Scientist: What are the two sequences?

Colleague: The target is multiple epidermal growth factor-like domains protein 11 from Saccostrea, or possibly one domain of it: MHEHGMMTICFIVIAVDFSHEYENLAFEKSTWQSTIYDPTVGSEKAVDGFKSDFSYSGKQCSISKDNKKTATWWVDLGRILSINNIVIYYRTDGNTWNASNYYTGRFLGFFIYVSNTTDRHVGHICFHDTYYTRSTIPPIVNISCPIHGRYVIYYNERLPDIHYPSEYSADAYIELCEVEVYGCSMPRRYGPDCSLPCPLNCKEYCHMQTGICFECKPGKKGAFCEQDCDGRTYGLGCRLLCGNCFNSKQCHHVNGSCFDGCDAGYKGPLCKTEKLFLAHYNY

The starting design is a 63-residue minibinder: MTREEARQLVIDEIAQVMRAYVRLNREVSEADDYDSPETKDARRTNLQYLRQISQLAKLLAKL

Computed backbone of the complex, before any changes:
């Protein structure tokens, strides 16, 4: 029963494997972290590709100092790129990964942001753990994050005035042995193999999976920004109203200029200024 | 993908962000010092969630 299906599945699986190749956009990219435990465990350890030893002695993890109420690490992808998913490899220190391992409690409550700047507050929250426990948090977390950005930011906190579940560690840490960011290495791409360009009239970027524009260039509308503004509107988001164009015609969809001049009694480049004295003389 | 599949995907994304917003909003309302810098930072995080929901709702409206 499965032999023809297995041959077909094998060909399909091989083709799908090639069509699902996202690149690790973070590999050997510039990094930063708020504190460093010592020089052998700096921020670059999370993007150097070494993920076979999750202990301190293995020197493959980015590790922060003790006694901090916040901990921040980021990677600069070099430009704004389309991200599909982020994989975090957390420090286990070589011990069994369970509720008794101190590092499970350190991982709880973490955030992943994607931002065009190093300021997490103006970016997108890709993931925030509000539901793991020491028993349920995995040491390797795969986070679906189909958005665009330049910086991927790991953040955790143990603020003194905030109630946290009792299993959370007392302090905030960076304990990142590898952070992989999978997506499209060319800007303005989408789809499962990054082969599809965003629609031409997207202002900047499109939704990674659907190609729908988040915003349109001035004068355009529609899911793929394929239509001109109408209804006597123009500009960004079609939010500006045309002036008093001749015969109440639609203005230029980008800049609002009237193709055939103004209606009687109006003047100016947008036909929004009245000609009060000329109306009295039938000029 | 079909229009229905795209709609459902965006709806699922909205639901995910909305669940995170509701949980954090409850935690902020239970904080001991509402006006501390740390509590203000958490309220800013909630505003980020609301902006994300708004953006996704605009996408959904196009479908």

All structures and binding effects here are inferred by computation, not observed.

Scientist: What does the site look like?

Colleague: Residues numbered above 100 are the target's, and lower numbers are the binder's. The binder's second helix runs along the target, with D41 and R44 at H121, Q48, Y49 and Q52 around I125, and L59 against H207, I212 and F214. Near the start of that helix, E38 lies by L159 and D161. From the first helix, E13 hydrogen-bonds to H207 and R23 to the backbone of T130. This design is our first baseline.

Scientist: The first step makes the mutations E13R, Q16R and T45V. What happens?

Colleague: The calculation strongly disfavors them. E13 had the hydrogen bond to H207, Q16 had no lasting contact, and T45 only grazed F111, Y113 and I125. The variant cannot be placed reliably, so its contacts are unknown. Reversing the charge beside H207 may hurt, but no mutation is isolated.

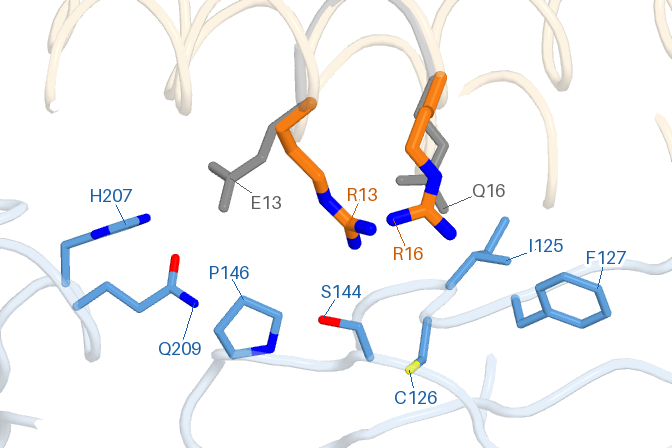
E13R and Q16R, with the variant laid onto the earlier design's pose near H207, Q209 and P146; old side chains are gray, new ones orange and target residues blue. Each close-up shows one of several predicted models, with close polar atoms joined by dashes; only those that persist from model to model count as bonds in the text.

Scientist: What about M1F, A6E and R23V?

Colleague: That is a large predicted loss, with no dependable binding geometry. M1 rested on T210, A6 brushed it, and R23 bonded to the backbone of T130. Valine has no side-chain donor to replace that bond, though the changes near T210 could matter as much.

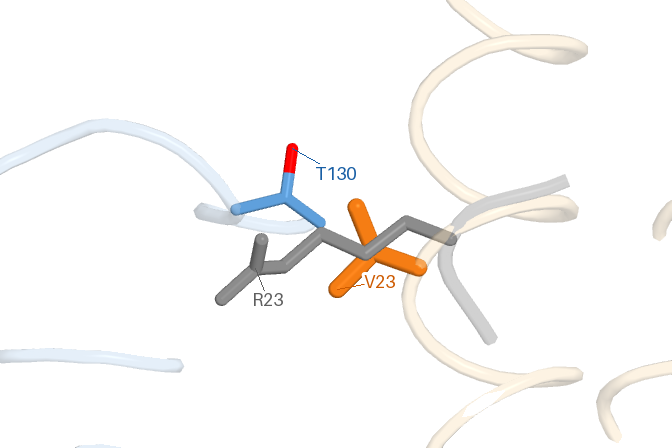
R23V beside the target's T130.

Scientist: And L9E with L59I?

Colleague: The pair is computed to be very unfavorable. L9 lightly touched H207 and Q209, while L59 sat against H207, I212 and F214. Isoleucine branches closer to the backbone and may fit that patch poorly, and glutamate adds a charge at the interface edge. With the placement uncertain, both explanations are guesses.

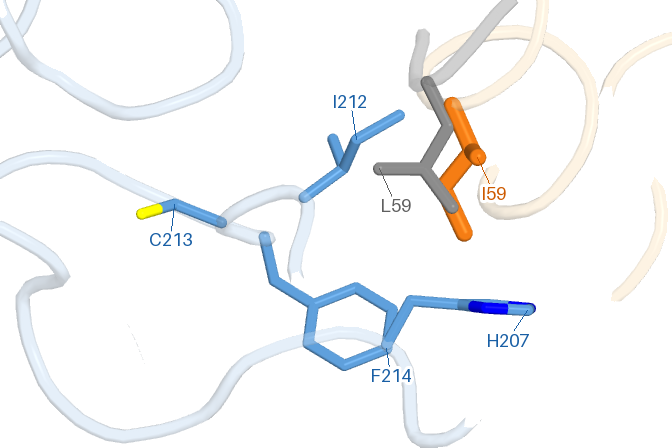
L59I with the target's H207, I212 and F214.

Scientist: How do E13D, D33E and R44N fare?

Colleague: They are heavily disfavored by the calculation, and the model again settles on no trustworthy complex. D33 had no regular partner, but E13 bonded to H207 and R44 to H121. Both of those side chains become shorter, so they may no longer reach.

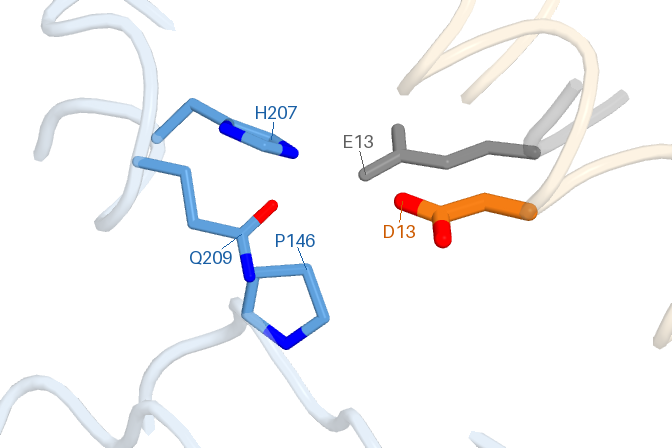
E13D near the target's H207, Q209 and P146.

Scientist: Next come E27Q and E38S.

Colleague: These give a predicted gain and become the baseline. E27 had no stable contact, whereas Q27 leans on I162. E38 held a negative charge near D161; S38 removes it, keeps the contact with L159, and touches P160 and bonds to its backbone. The binder's D32 also gains hydrogen bonds to D161 and H163, and T45 settles against F111. Less repulsion probably lets this target loop sit closer, though the two mutations share the credit.

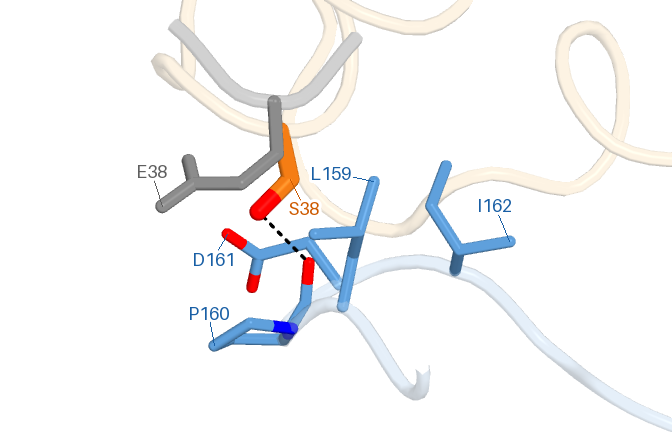
E38S beside the target's L159, P160 and D161.

Scientist: On that baseline, what do A6L, E30L and R44Y do?

Colleague: They bring a large predicted loss. L6 makes fuller contact with T210 and I212 than alanine did, but M1 leaves T210. L30 gives up the faint contact E30 had with H163, and D32 loses its new bonds. Y44 still lies against H121, without the hydrogen bond arginine made. The lost polar contacts may outweigh the added packing.

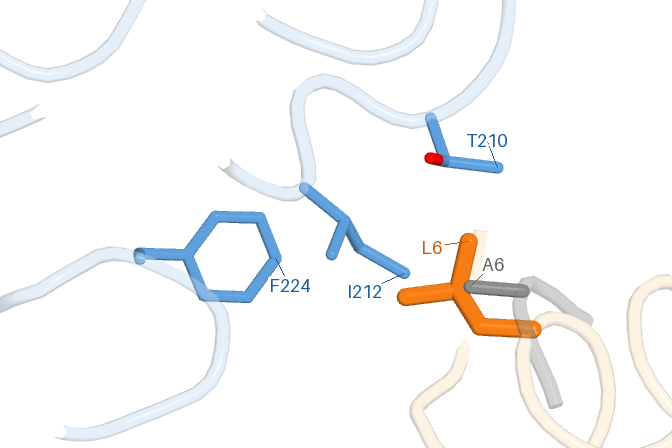
A6L with the target's T210, I212 and F224.

Scientist: What about D41E and Q48I?

Colleague: The calculation favors them, and both are carried forward. E41 keeps the salt bridge to R120 and the bond to H121, adds packing against H121 and L159, and no longer sits close to the negative E157. Q48 bonded to the backbone of R120, H121 and G123; I48 gives up those bonds and a contact with Y113, but still covers H121 and I125. Elsewhere, L9 meets Q209 and E13 bonds to H207, while Y49 loses a bond to H128. Longer reach at 41 and a nonpolar surface at 48 plausibly suit the site, but their effects are not separated.

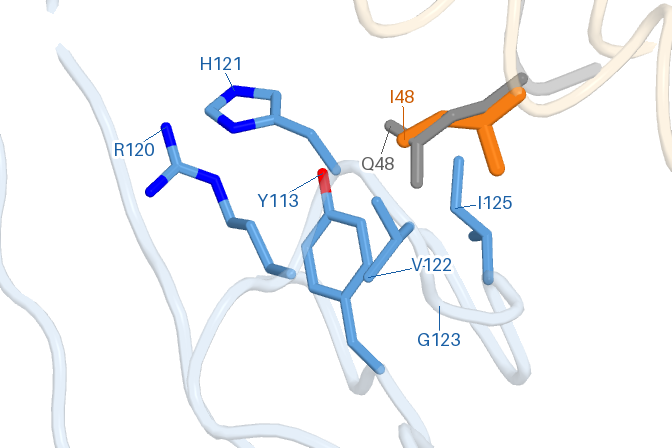
Q48I among the target's Y113, H121, G123 and I125.

Scientist: Then E41I and R44H?

Colleague: That combination is computed to be strongly unfavorable. I41 retains only L159, losing the R120 salt bridge and its contacts with H121. H44 touches H121, as R44 did. Farther away, L9 leaves Q209 and L59 leaves H207. Removing the acid is a likely contributor, although position 44 changes too.

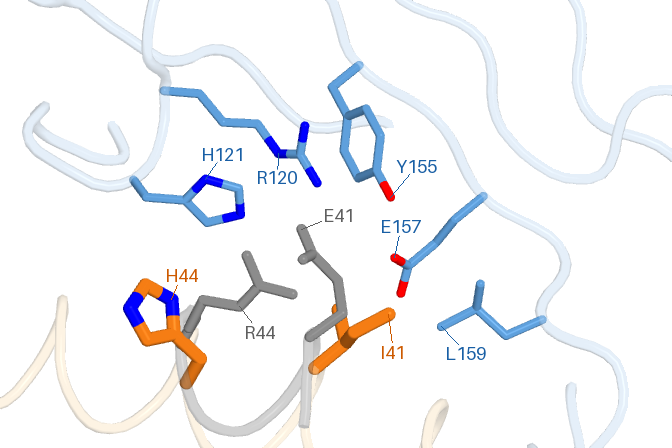
E41I and R44H near the target's R120, H121, E157 and L159.

Scientist: How about I48F with Y49W?

Colleague: The predicted loss is large, and the binder has no well-defined position. I48 lay against H121 and I125, and Y49 against I125. Enlarging both neighbors may overcrowd that surface, but there are no reliable new contacts to confirm it.

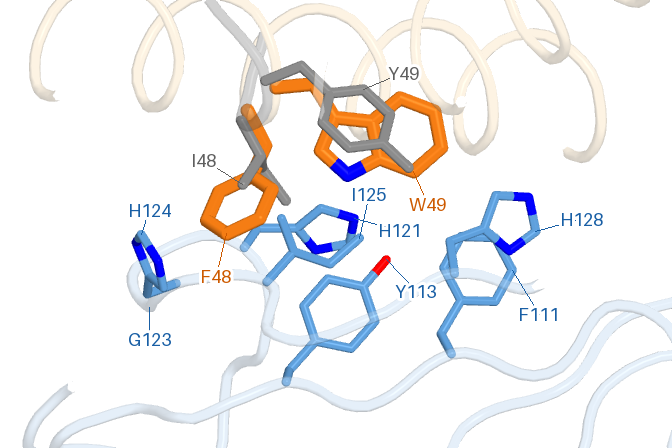
I48F and Y49W around the target's H121, I125 and H128.

Scientist: And S38D with K58A?

Colleague: The calculation disfavors this step. Neither lysine nor alanine at 58 keeps a target contact. S38 touched L159 and bonded to D161; D38 touches both and bonds to the D161 backbone, but puts a negative charge beside that aspartate, as E38 did. The binder's L9, E13 and R23 also lose interactions. Repulsion is a reasonable inference for both acids at 38, though neither is tested alone.

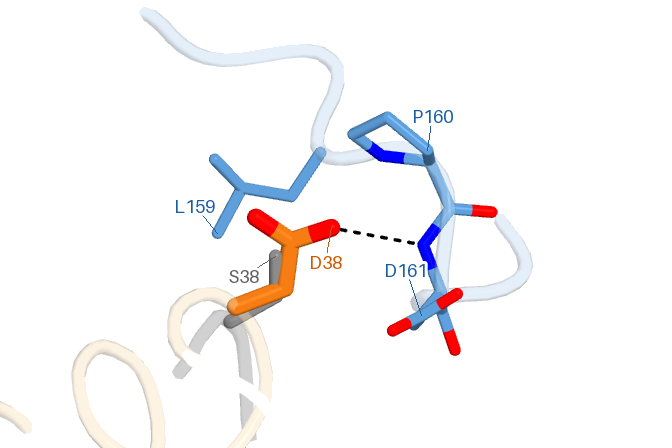
S38D beside the target's L159, P160 and D161.

Scientist: What follows from L9V, E41D and I48Q?

Colleague: A predicted loss. V9 touches T210 where L9 touched Q209, and the other two mutations restore starting residues. D41 keeps its links to R120 and H121 but loses packing and sits near E157. Q48 recovers its backbone hydrogen bonds, while the binder's R51 loses hold of V122. This is consistent with E41 and I48 being the preferred pair, although L9V clouds the comparison.

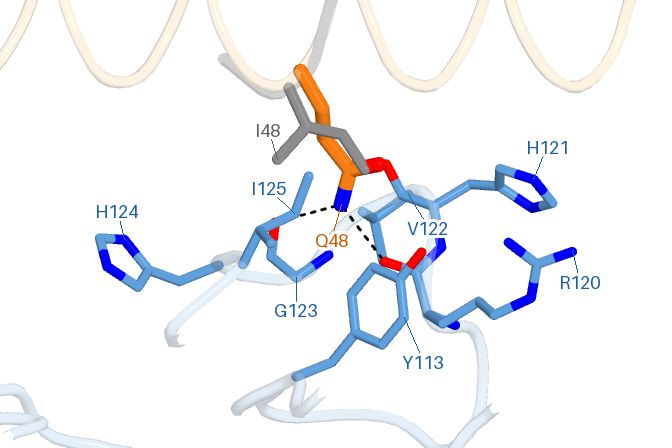
I48Q with the target's R120, H121, G123 and I125.

Scientist: What about A6R, V10L and T45I?

Colleague: This set is computed to be favorable and becomes the baseline. A6 touched T210; R6 also bonds to its backbone and reaches F224. V10 only skimmed H207, whereas L10 rests on T210. I45 keeps the contact with F111, presumably a better match for an aromatic ring than polar threonine. L9 adds T210 and E13 bonds to Q209, while some contacts with L159 and D161 are exchanged or lost. The first helix seems better seated, but the gain belongs to the three together.

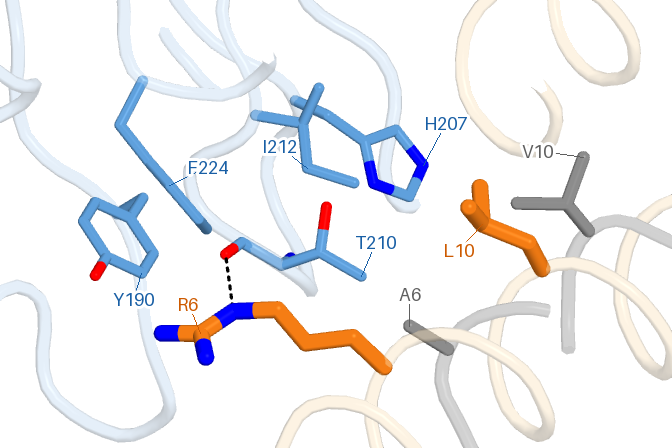
A6R and V10L near the target's H207, T210 and F224.

Scientist: How do L9I, V17A and N46L compare?

Colleague: They are computed to be about neutral, so the baseline stays. I9 touches Q209 and T210 just as leucine did, and positions 17 and 46 have no persistent target contact before or after. Small gains and losses elsewhere may cancel.

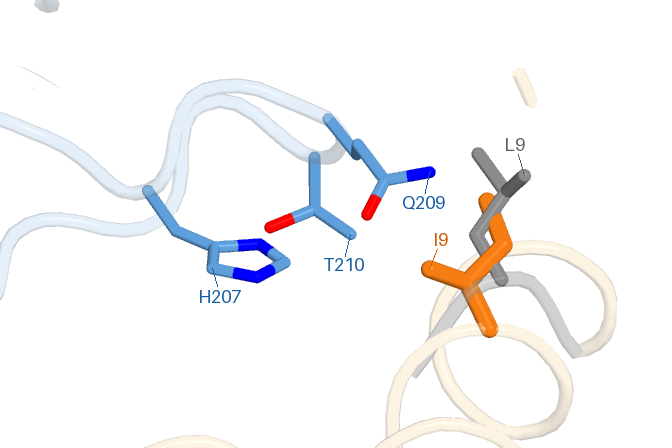
L9I beside the target's Q209 and T210.

Scientist: And R23E with N46L?

Colleague: These are disfavored by the calculation and are not kept. R23 lay across T130 and Y131, but E23 touches only T130. L46 still makes no lasting contact, and E41's bonds to R120 and H121, absent in the baseline, return without rescuing the result. Since N46L was also in the neutral step, R23E is the likelier cause, perhaps through losing the tyrosine contact.

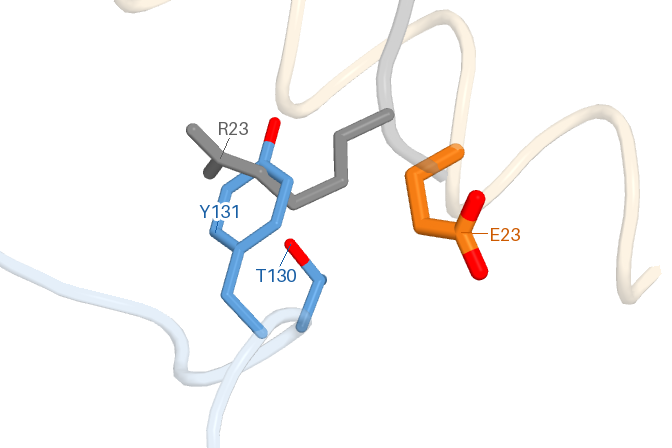
R23E with the target's T130 and Y131.

Scientist: Which design comes out best overall?

Colleague: The one carrying A6R, V10L, E27Q, E38S, D41E, T45I and Q48I. It is a large predicted gain over the start, with a confidently modelled interface: MTREERRQLLIDEIAQVMRAYVRLNRQVSEADDYDSPSTKEARRINLIYLRQISQLAKLLAKL

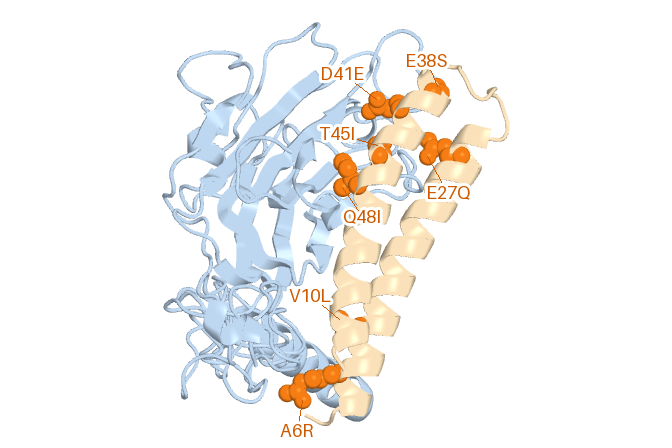
The whole final complex, with the target pale blue, the binder pale orange and side chains that differ from the start as orange spheres.

Scientist: So what does this target want from a binder?

Colleague: On the first helix, the predictions favor arginine at 6 and aliphatic residues at 9 and 10 around T210, glutamate at 13 for H207 and Q209, and arginine at 23 across T130 and Y131. On the second, they favor a small neutral residue at 38, isoleucine at 45 against F111, and isoleucine at 48 with tyrosine at 49 over I125. Glutamate is preferred at 41, although in the final model it touches I162, lies near E157 and lacks the R120 salt bridge.

The polar R51, Q52 and Q55 bond along the stretch from H121 to I125, and K62 bonds to the backbone of C213 and F214; none of these is varied. L59 and L63 supply nonpolar cover around I212.

The predictions argue against an acid at 38 beside D161, larger aromatics at 48 and 49 together, and replacing E13, R23, R44 or L59. Every step changes several residues, so these preferences are firmer for the combinations than for any single mutation.